Engineer: The surface this nanobody covers is mostly helical, with aromatic and aliphatic side chains beside several acidic ones. It belongs to the putative prophage protein Ps3 from Oscillatoriales.

The target sequence is: MKSALDVARYFLCRVDREAGDTISGLKLQKLVYYAQAWSLVFRSQPLFDRDIEAWVSGPIVRDVWDQYKAYKYSDIPAPDNFEEEFDEDEIEVLEEVWNAYGELSAKHLAELTQSETPWLNARQGLEPAETSTKIISREDMKSCYAPLVEA

The starting nanobody is: EVQVVESGGGLVQPGGSLRLSCAASGFTSNYLLINMGWYRQAPGNQHERVAIIAKFGKTKYPDSVKGRFTISRDNAKNTGYLQMNSLKSEDTAVYYCATYLVNVYGQLEEYWGQGTQVTVSS

Backbone model:
């Protein structure tokens, strides 16, 4: 089981900095969220063992926020040293998520998560701008994004 | 645009083997490839699913081919394979590859190839 920070660092290293691409904390958080959601769908196992909270801006992993909040809205640089080794199935999930979502803006990703049942269910009964740390259900994540196996 | 191309069909004697390939390409951002499947259609019949494989190897087969056909996939190449062993005359059909994708908006999309003929005959 990897940490949420390991997943975040994978994506930070994946950004094509030579092409001038950047990544904000908001975008990073949504990619980490989708990595967890699709791991539950594809592998029936979480990628990391941290809860995901339903903040106003969409799903947030607290460890990732704590690590990178000082960057605010600015680009988060690639880590100086990242040695975590993901297995082949974990890499497949991370790459599928990057290829599907990695070109979308942070704002677009936040809007997608805010329109989907896992975040909406965790926000049930809250005002739209109400702060919350309620936990997004893993069961809801799996069922929201589950593929149709029986085509 | 997504393209699906089958290959590997042909004429084979009963008891023989064939391996079909399915190459899926043209994926842009905004899609996840979920499942790949093989279907067959003999003249006058409806399509029959003969194998389906999920991203991480979970497979399903109907009884008619179970134990004889094996589906596999290479996720790095977006390619699926159908190994067909112990072929029988009733396996004669056009074989189609189908790919199942979900876009980032949660909508399921299917893409089918044009088919490859498999003929099992003495």
């Amino acid at each position: 089981m990897k940490s949420a920070l390991d997943v975040a660092r994978y994506f930070l290293c994946r950004v094509d900095r030579e092409a001038g691409d950047t990544i904000s904390g908001l975008k990073l958080q949504k990619l980490v969220y989708y990595a967890q959601a699709w791991s539950l769908v594809f592998r029936s196992q979480p990628l990391f063992d941290r809860d995901i909270e339903a903040w106003v801006s969409g799903p947030i992993v607290r460890d990732v926020w704590d690590q990178y909040k000082a960057y605010k809205y600015s680009d988060i640089p690639a880590p100086d040293n990242f040695e975590e080794e993901f297995d082949e199935d974990e890499i497949e999930v991370l790459e599928e998520v990057w290829n599907a979502y990695g070109e979308l803006s942070a704002k677009h990703l936040a809007e997608l998560t805010q329109s989907e049942t896992p975040w909406l269910n965790a926000r049930q009964g809250l005002e739209p701008a109400e702060t919350s740390t309620k936990i997004i259900s893993r069961e809801d994540m799996k069922s929201c994004y589950a593929p149709l196996v029986e085509a | 645009e997504v393209q699906v191309v089958e290959s590997g069909g042909g004429l084979v004697q009963p008891g023989g083997s064939l391996r079909l390939s399915c190459a899926a390409s043209g994926f842009t951002s905004n899609y996840l490839l979920i499942n790949m499947g093989w279907y067959r259609q003999a003249p006058g019949n409806q399509h029959e699913r003969v194998a389906i494989i999920a991203k991480f190897g979970k497979t399903k087969y109907p009884d008619s081919v179970k134990g004889r056909f094996t589906i596999s996939r290479d996720n790095a190449k977006n390619t699926g394979y159908l190994q067909m062993n112990s072929l029988k005359s009733e396996d004669t059909a056009v074989y189609y590859c189908a790919t199942y994708l979900v876009n980032v908006y949660g909508q399921l999309e299917e893409y089918w190839g044009q088919g490859t003929q498999v003929t099992v005959s003495s």

Analyst: Every structure and binding change here is a computed prediction, not a measurement. Numbering runs sequentially along each chain, with no antibody scheme. Each variant is built on and compared with the working design, the best so far.

Engineer: What happens with F56D and K60H in CDR2?

Analyst: Predicted binding is much weaker. Binder F56 lies against target F42, R43, D89, E92 and V93, while binder K60 pairs with target E150. The variant has no reliable pose. Aspartate probably loses packing and repels the nearby acids, but either mutation could contribute.

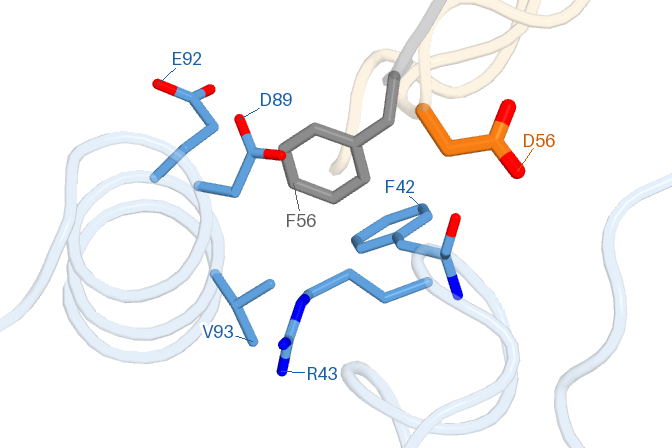
F56D is overlaid on the earlier pose, with the old side chain gray, the new one orange, and target F42, R43, D89, E92 and V93 blue. Throughout, dashed lines are the polar contacts of just the one model drawn; some don't hold up in repeat predictions, and the text doesn't count them.

Engineer: And I52T with F56L, in the same loop?

Analyst: The pair is predicted to be very harmful, and its placement is uncertain. Binder I52 only grazes target A151 beforehand. Leucine keeps position 56 hydrophobic but may not replace the ring's broad packing, though its effect isn't isolated.

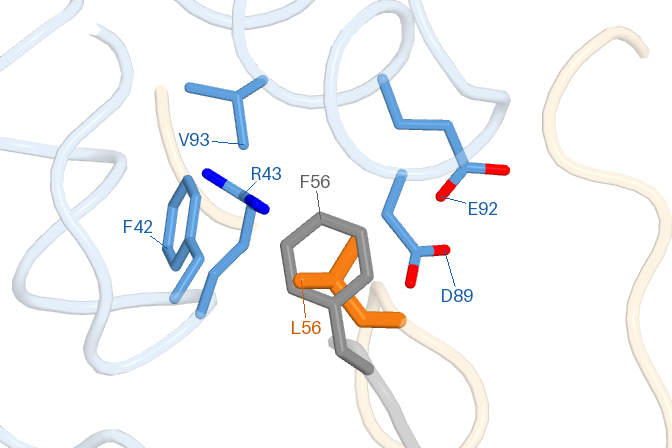
F56L is shown with target F42, R43, D89, E92 and V93.

Engineer: What about K55E next door?

Analyst: Predicted affinity decreases sharply. The lysine rests on target F42 and forms salt bridges with E92 and E96. No dependable pose emerges for glutamate, which likely turns that attraction into repulsion.

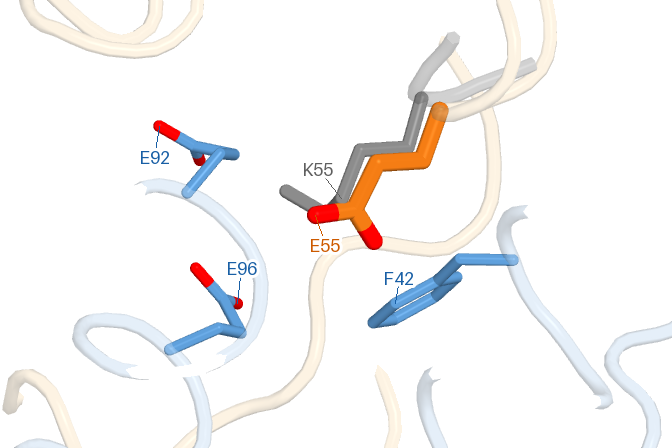
K55E is overlaid on the earlier pose beside target F42, E92 and E96.

Engineer: How does L32N in CDR1 fare?

Analyst: The predicted effect is strongly negative. Leucine nestles among target W38, F42, E96, A100 and Y101. The new contacts are unresolved, but a polar amide seems poorly suited to that largely hydrophobic patch.

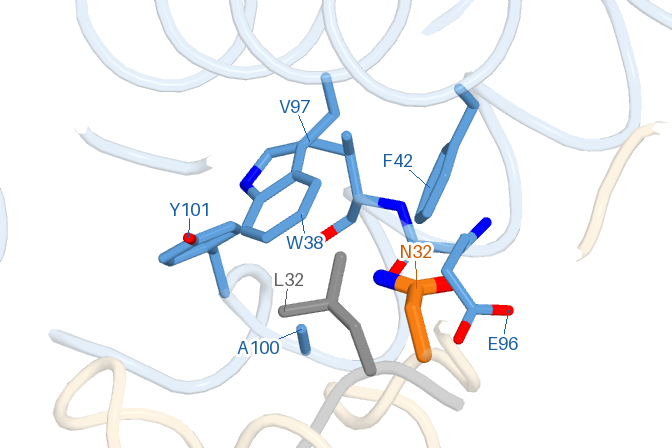
L32N is overlaid on the earlier pose among target W38, F42, E96, A100 and Y101.

Engineer: Take I34P in CDR1 with Y100F in CDR3.

Analyst: Predicted binding is weaker, with no trustworthy pose. Binder I34 touches target W38 and F42, whereas binder Y100 has no consistent target contact. Proline could distort the backbone, or the lost tyrosine hydroxyl could matter within the nanobody.

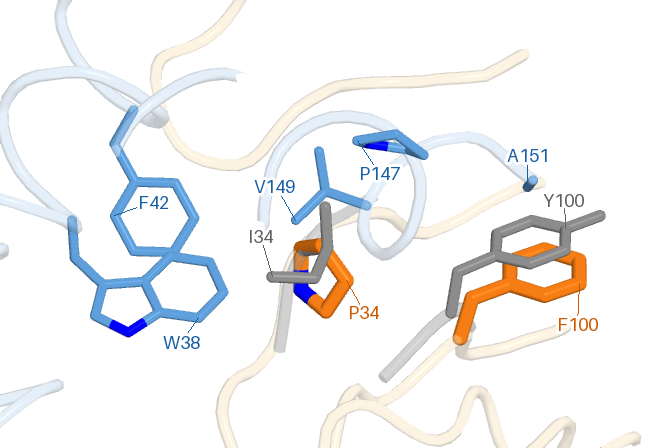
I34P and Y100F appear with target W38, F42, P147, V149 and A151.

Engineer: What about N35Q with L108F, in those same loops?

Analyst: Together they are predicted to be harmful. Binder N35 hydrogen-bonds to the backbone of target L148 and V149, and binder L108 leans on that same L148. Both replacements are larger and may fit less well, but the complex is too uncertain to tell.

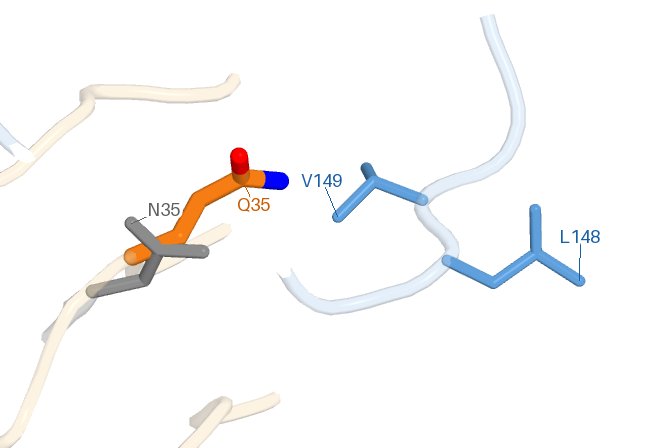
N35Q is shown beside target L148 and V149.

Engineer: What does G106L in CDR3 do?

Analyst: Predicted affinity increases greatly, and this becomes the working design. Glycine makes no lasting contact, while leucine reaches target E116, Y145 and L148, probably burying more hydrophobic surface. Binder V104 also gains target L104, although binder I34 loses target W38 and binder L108 loses target L148.

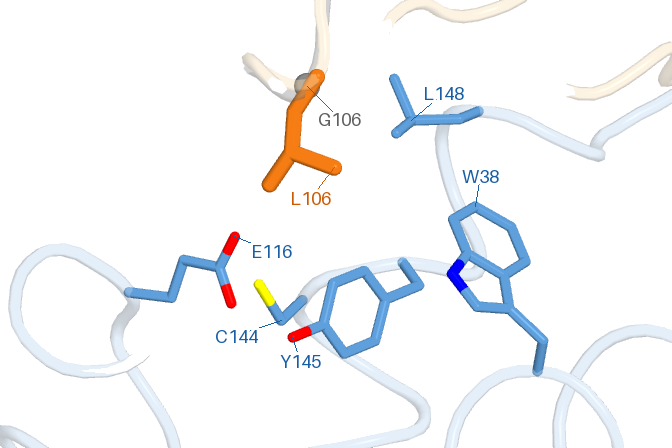
G106L is shown with target W38, E116, C144, Y145 and L148.

Engineer: And I34L in CDR1?

Analyst: It is predicted to be harmless but no improvement, so isoleucine stays. Both isomers touch target F42 and V149. Leucine adds target L148, and binder L108 meets target A151, without evident benefit.

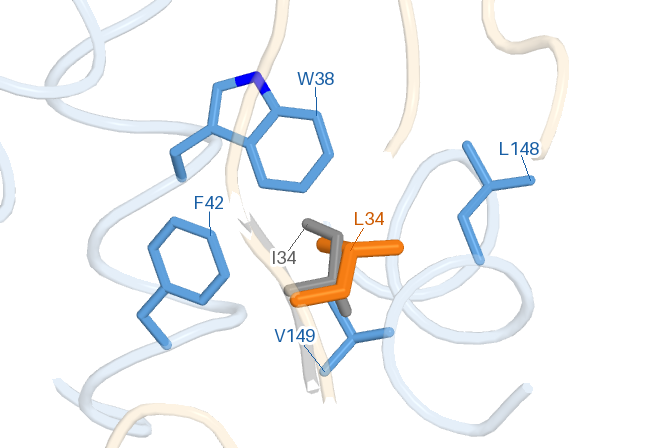
I34L appears with target W38, F42, L148 and V149.

Engineer: How about V104Y in CDR3?

Analyst: Predicted binding is far weaker. Valine fits against target A100, Y101, L104 and L112; tyrosine trades A100 for H108. Binder L32 loses its packing against target E96, and hydrogen bonds disappear from binder L33 to target E96 and from binder Y105 to target H108. A new one joins binder N75 to target E92. The bulky ring may push the interface out of alignment.

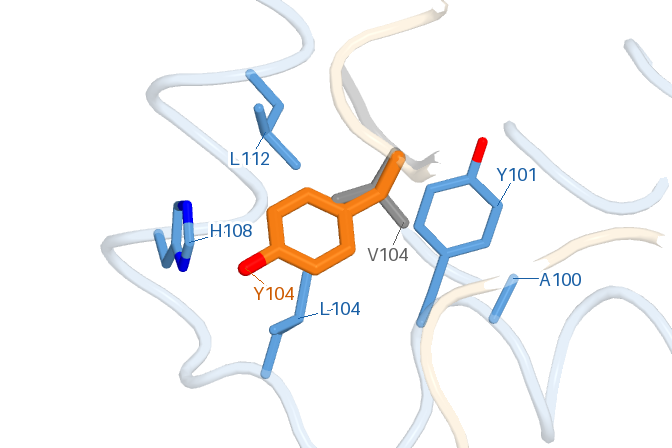
V104Y is shown among target A100, Y101, L104, H108 and L112.

Engineer: What comes of L33R in CDR1?

Analyst: The predicted effect is positive, and R33 joins the working design. Leucine offers only a backbone hydrogen bond to target E96. Arginine keeps it, lies against that residue and forms salt bridges with target E92 and E96, so complementary charge is the likely benefit.

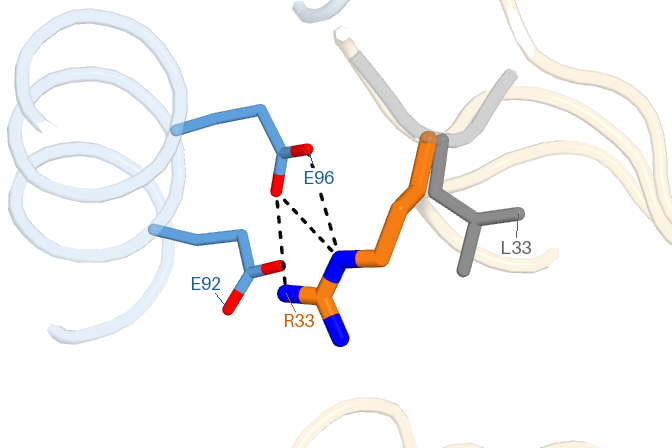
L33R is shown beside target E92 and E96.

Engineer: And Y31K in CDR1 with K55L in CDR2?

Analyst: Predicted affinity decreases steeply, leaving no reliable pose. Binder Y31 only brushes target E96 and A100, whereas binder K55 forms salt bridges to target E92 and E96 that leucine cannot make. Their loss is a plausible cause, though the mutations aren't separated.

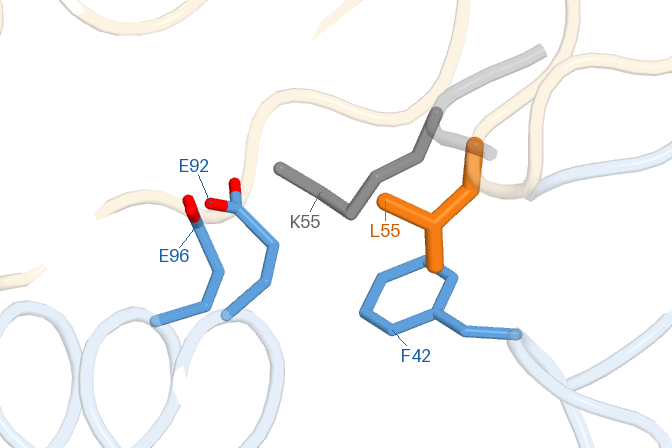
K55L is overlaid on the earlier pose near target F42, E92 and E96.

Engineer: What about N30G with I34V, both in CDR1?

Analyst: The pair is predicted to be helpful, and both carry forward. Position 30 keeps its backbone hydrogen bond with target N99 but loses the one with A100. Valine, like isoleucine, touches target F42 and V149. Binder Y31 gains a backbone hydrogen bond to target N99, and binder I52 and V102 settle against target A151 and W38, respectively. Smaller residues may let the loop seat better, but neither earns the credit alone.

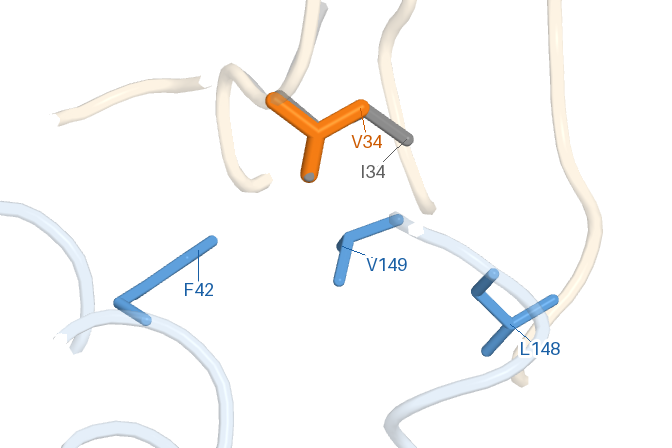
I34V appears with target F42, L148 and V149.

Engineer: How does K55E fare in this background?

Analyst: It is again predicted to be very harmful, with no credible placement. Lysine still pairs with target E92 and E96 in the working design, and binder R33 apparently cannot offset an acid placed beside them.

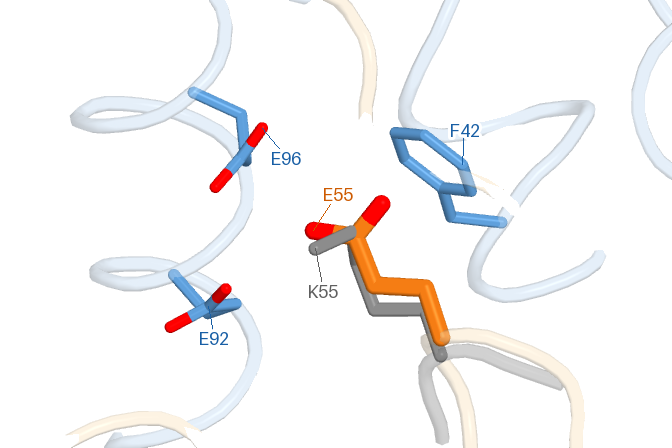
K55E is overlaid on the working design's pose beside target F42, E92 and E96.

Engineer: And Y31R in CDR1?

Analyst: Predicted binding is essentially unchanged, so tyrosine stays. The backbone hydrogen bond to target N99 gives way to glancing contact with target E96, N99 and A100. Positive charge seems to add little without a close partner.

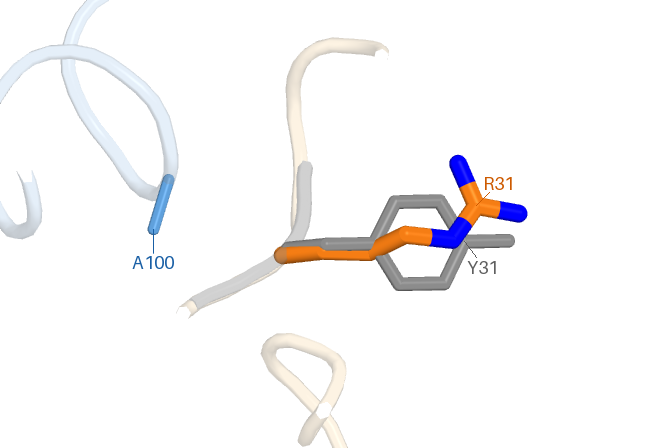
Y31R is shown near target A100.

Engineer: What does R33K do?

Analyst: The predicted effect is neutral, and arginine is retained. Lysine keeps the backbone hydrogen bond, packing and salt bridge with target E96, but not the bridge to E92. That second bridge appears dispensable.

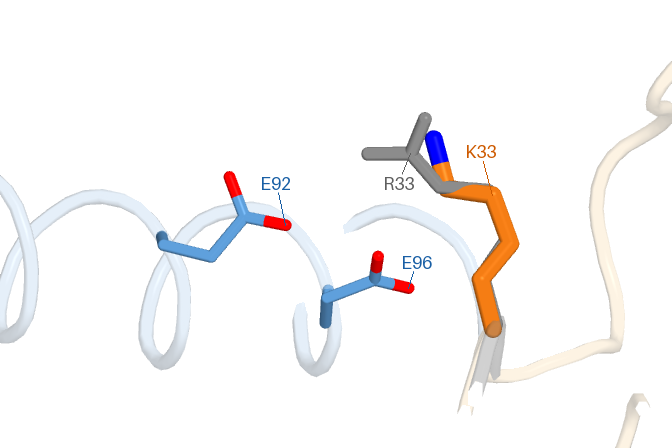
R33K appears beside target E92 and E96.

Engineer: How about Y105N with L106Y in CDR3?

Analyst: Predicted affinity decreases. Binder Y105 hydrogen-bonds to target H108 and rests on L112, while asparagine merely skims L112. Tyrosine at 106 keeps leucine's partners, adds target W38 and hydrogen-bonds to target Y34, Y101 and E116, but binder V102 loses W38. The losses may outweigh the new bonds, though neither mutation is isolated.

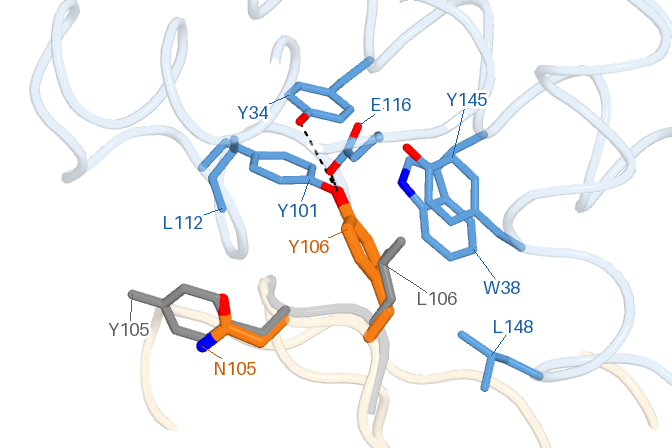
Y105N and L106Y are shown with target Y34, W38, Y101, L112, E116, Y145 and L148.

Engineer: Which design comes out best overall?

Analyst: The one carrying G106L, L33R, N30G and I34V, whose predicted binding is much stronger than the start's.

Its sequence is: EVQVVESGGGLVQPGGSLRLSCAASGFTSGYLRVNMGWYRQAPGNQHERVAIIAKFGKTKYPDSVKGRFTISRDNAKNTGYLQMNSLKSEDTAVYYCATYLVNVYLQLEEYWGQGTQVTVSS

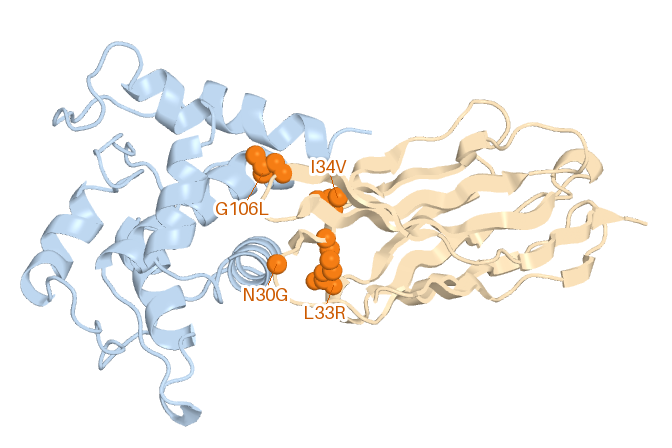
The whole final complex shows the target in pale blue and the binder in pale orange, with side chains that differ from the start as orange spheres.

Engineer: So what does this target want from a binder?

Analyst: The predictions favor positive charge facing target E92 and E96, with lysine at binder position 55 and arginine or lysine at 33. They also favor well-fitted hydrophobic side chains: leucine at 32 against target W38, F42 and Y101, compact valine at 104, and leucine at 106 against target Y145 and L148. Position 34 accepts isoleucine or leucine, and valine alongside G30. Keeping binder N35, F56 and Y105 looks prudent, though that rests on paired mutations.

They disfavor an acid at 55, a polar amide at 32 and a bulky ring at 104. Less certainly, they argue against an uncharged residue at 55, proline at 34 and removing the ring at 56.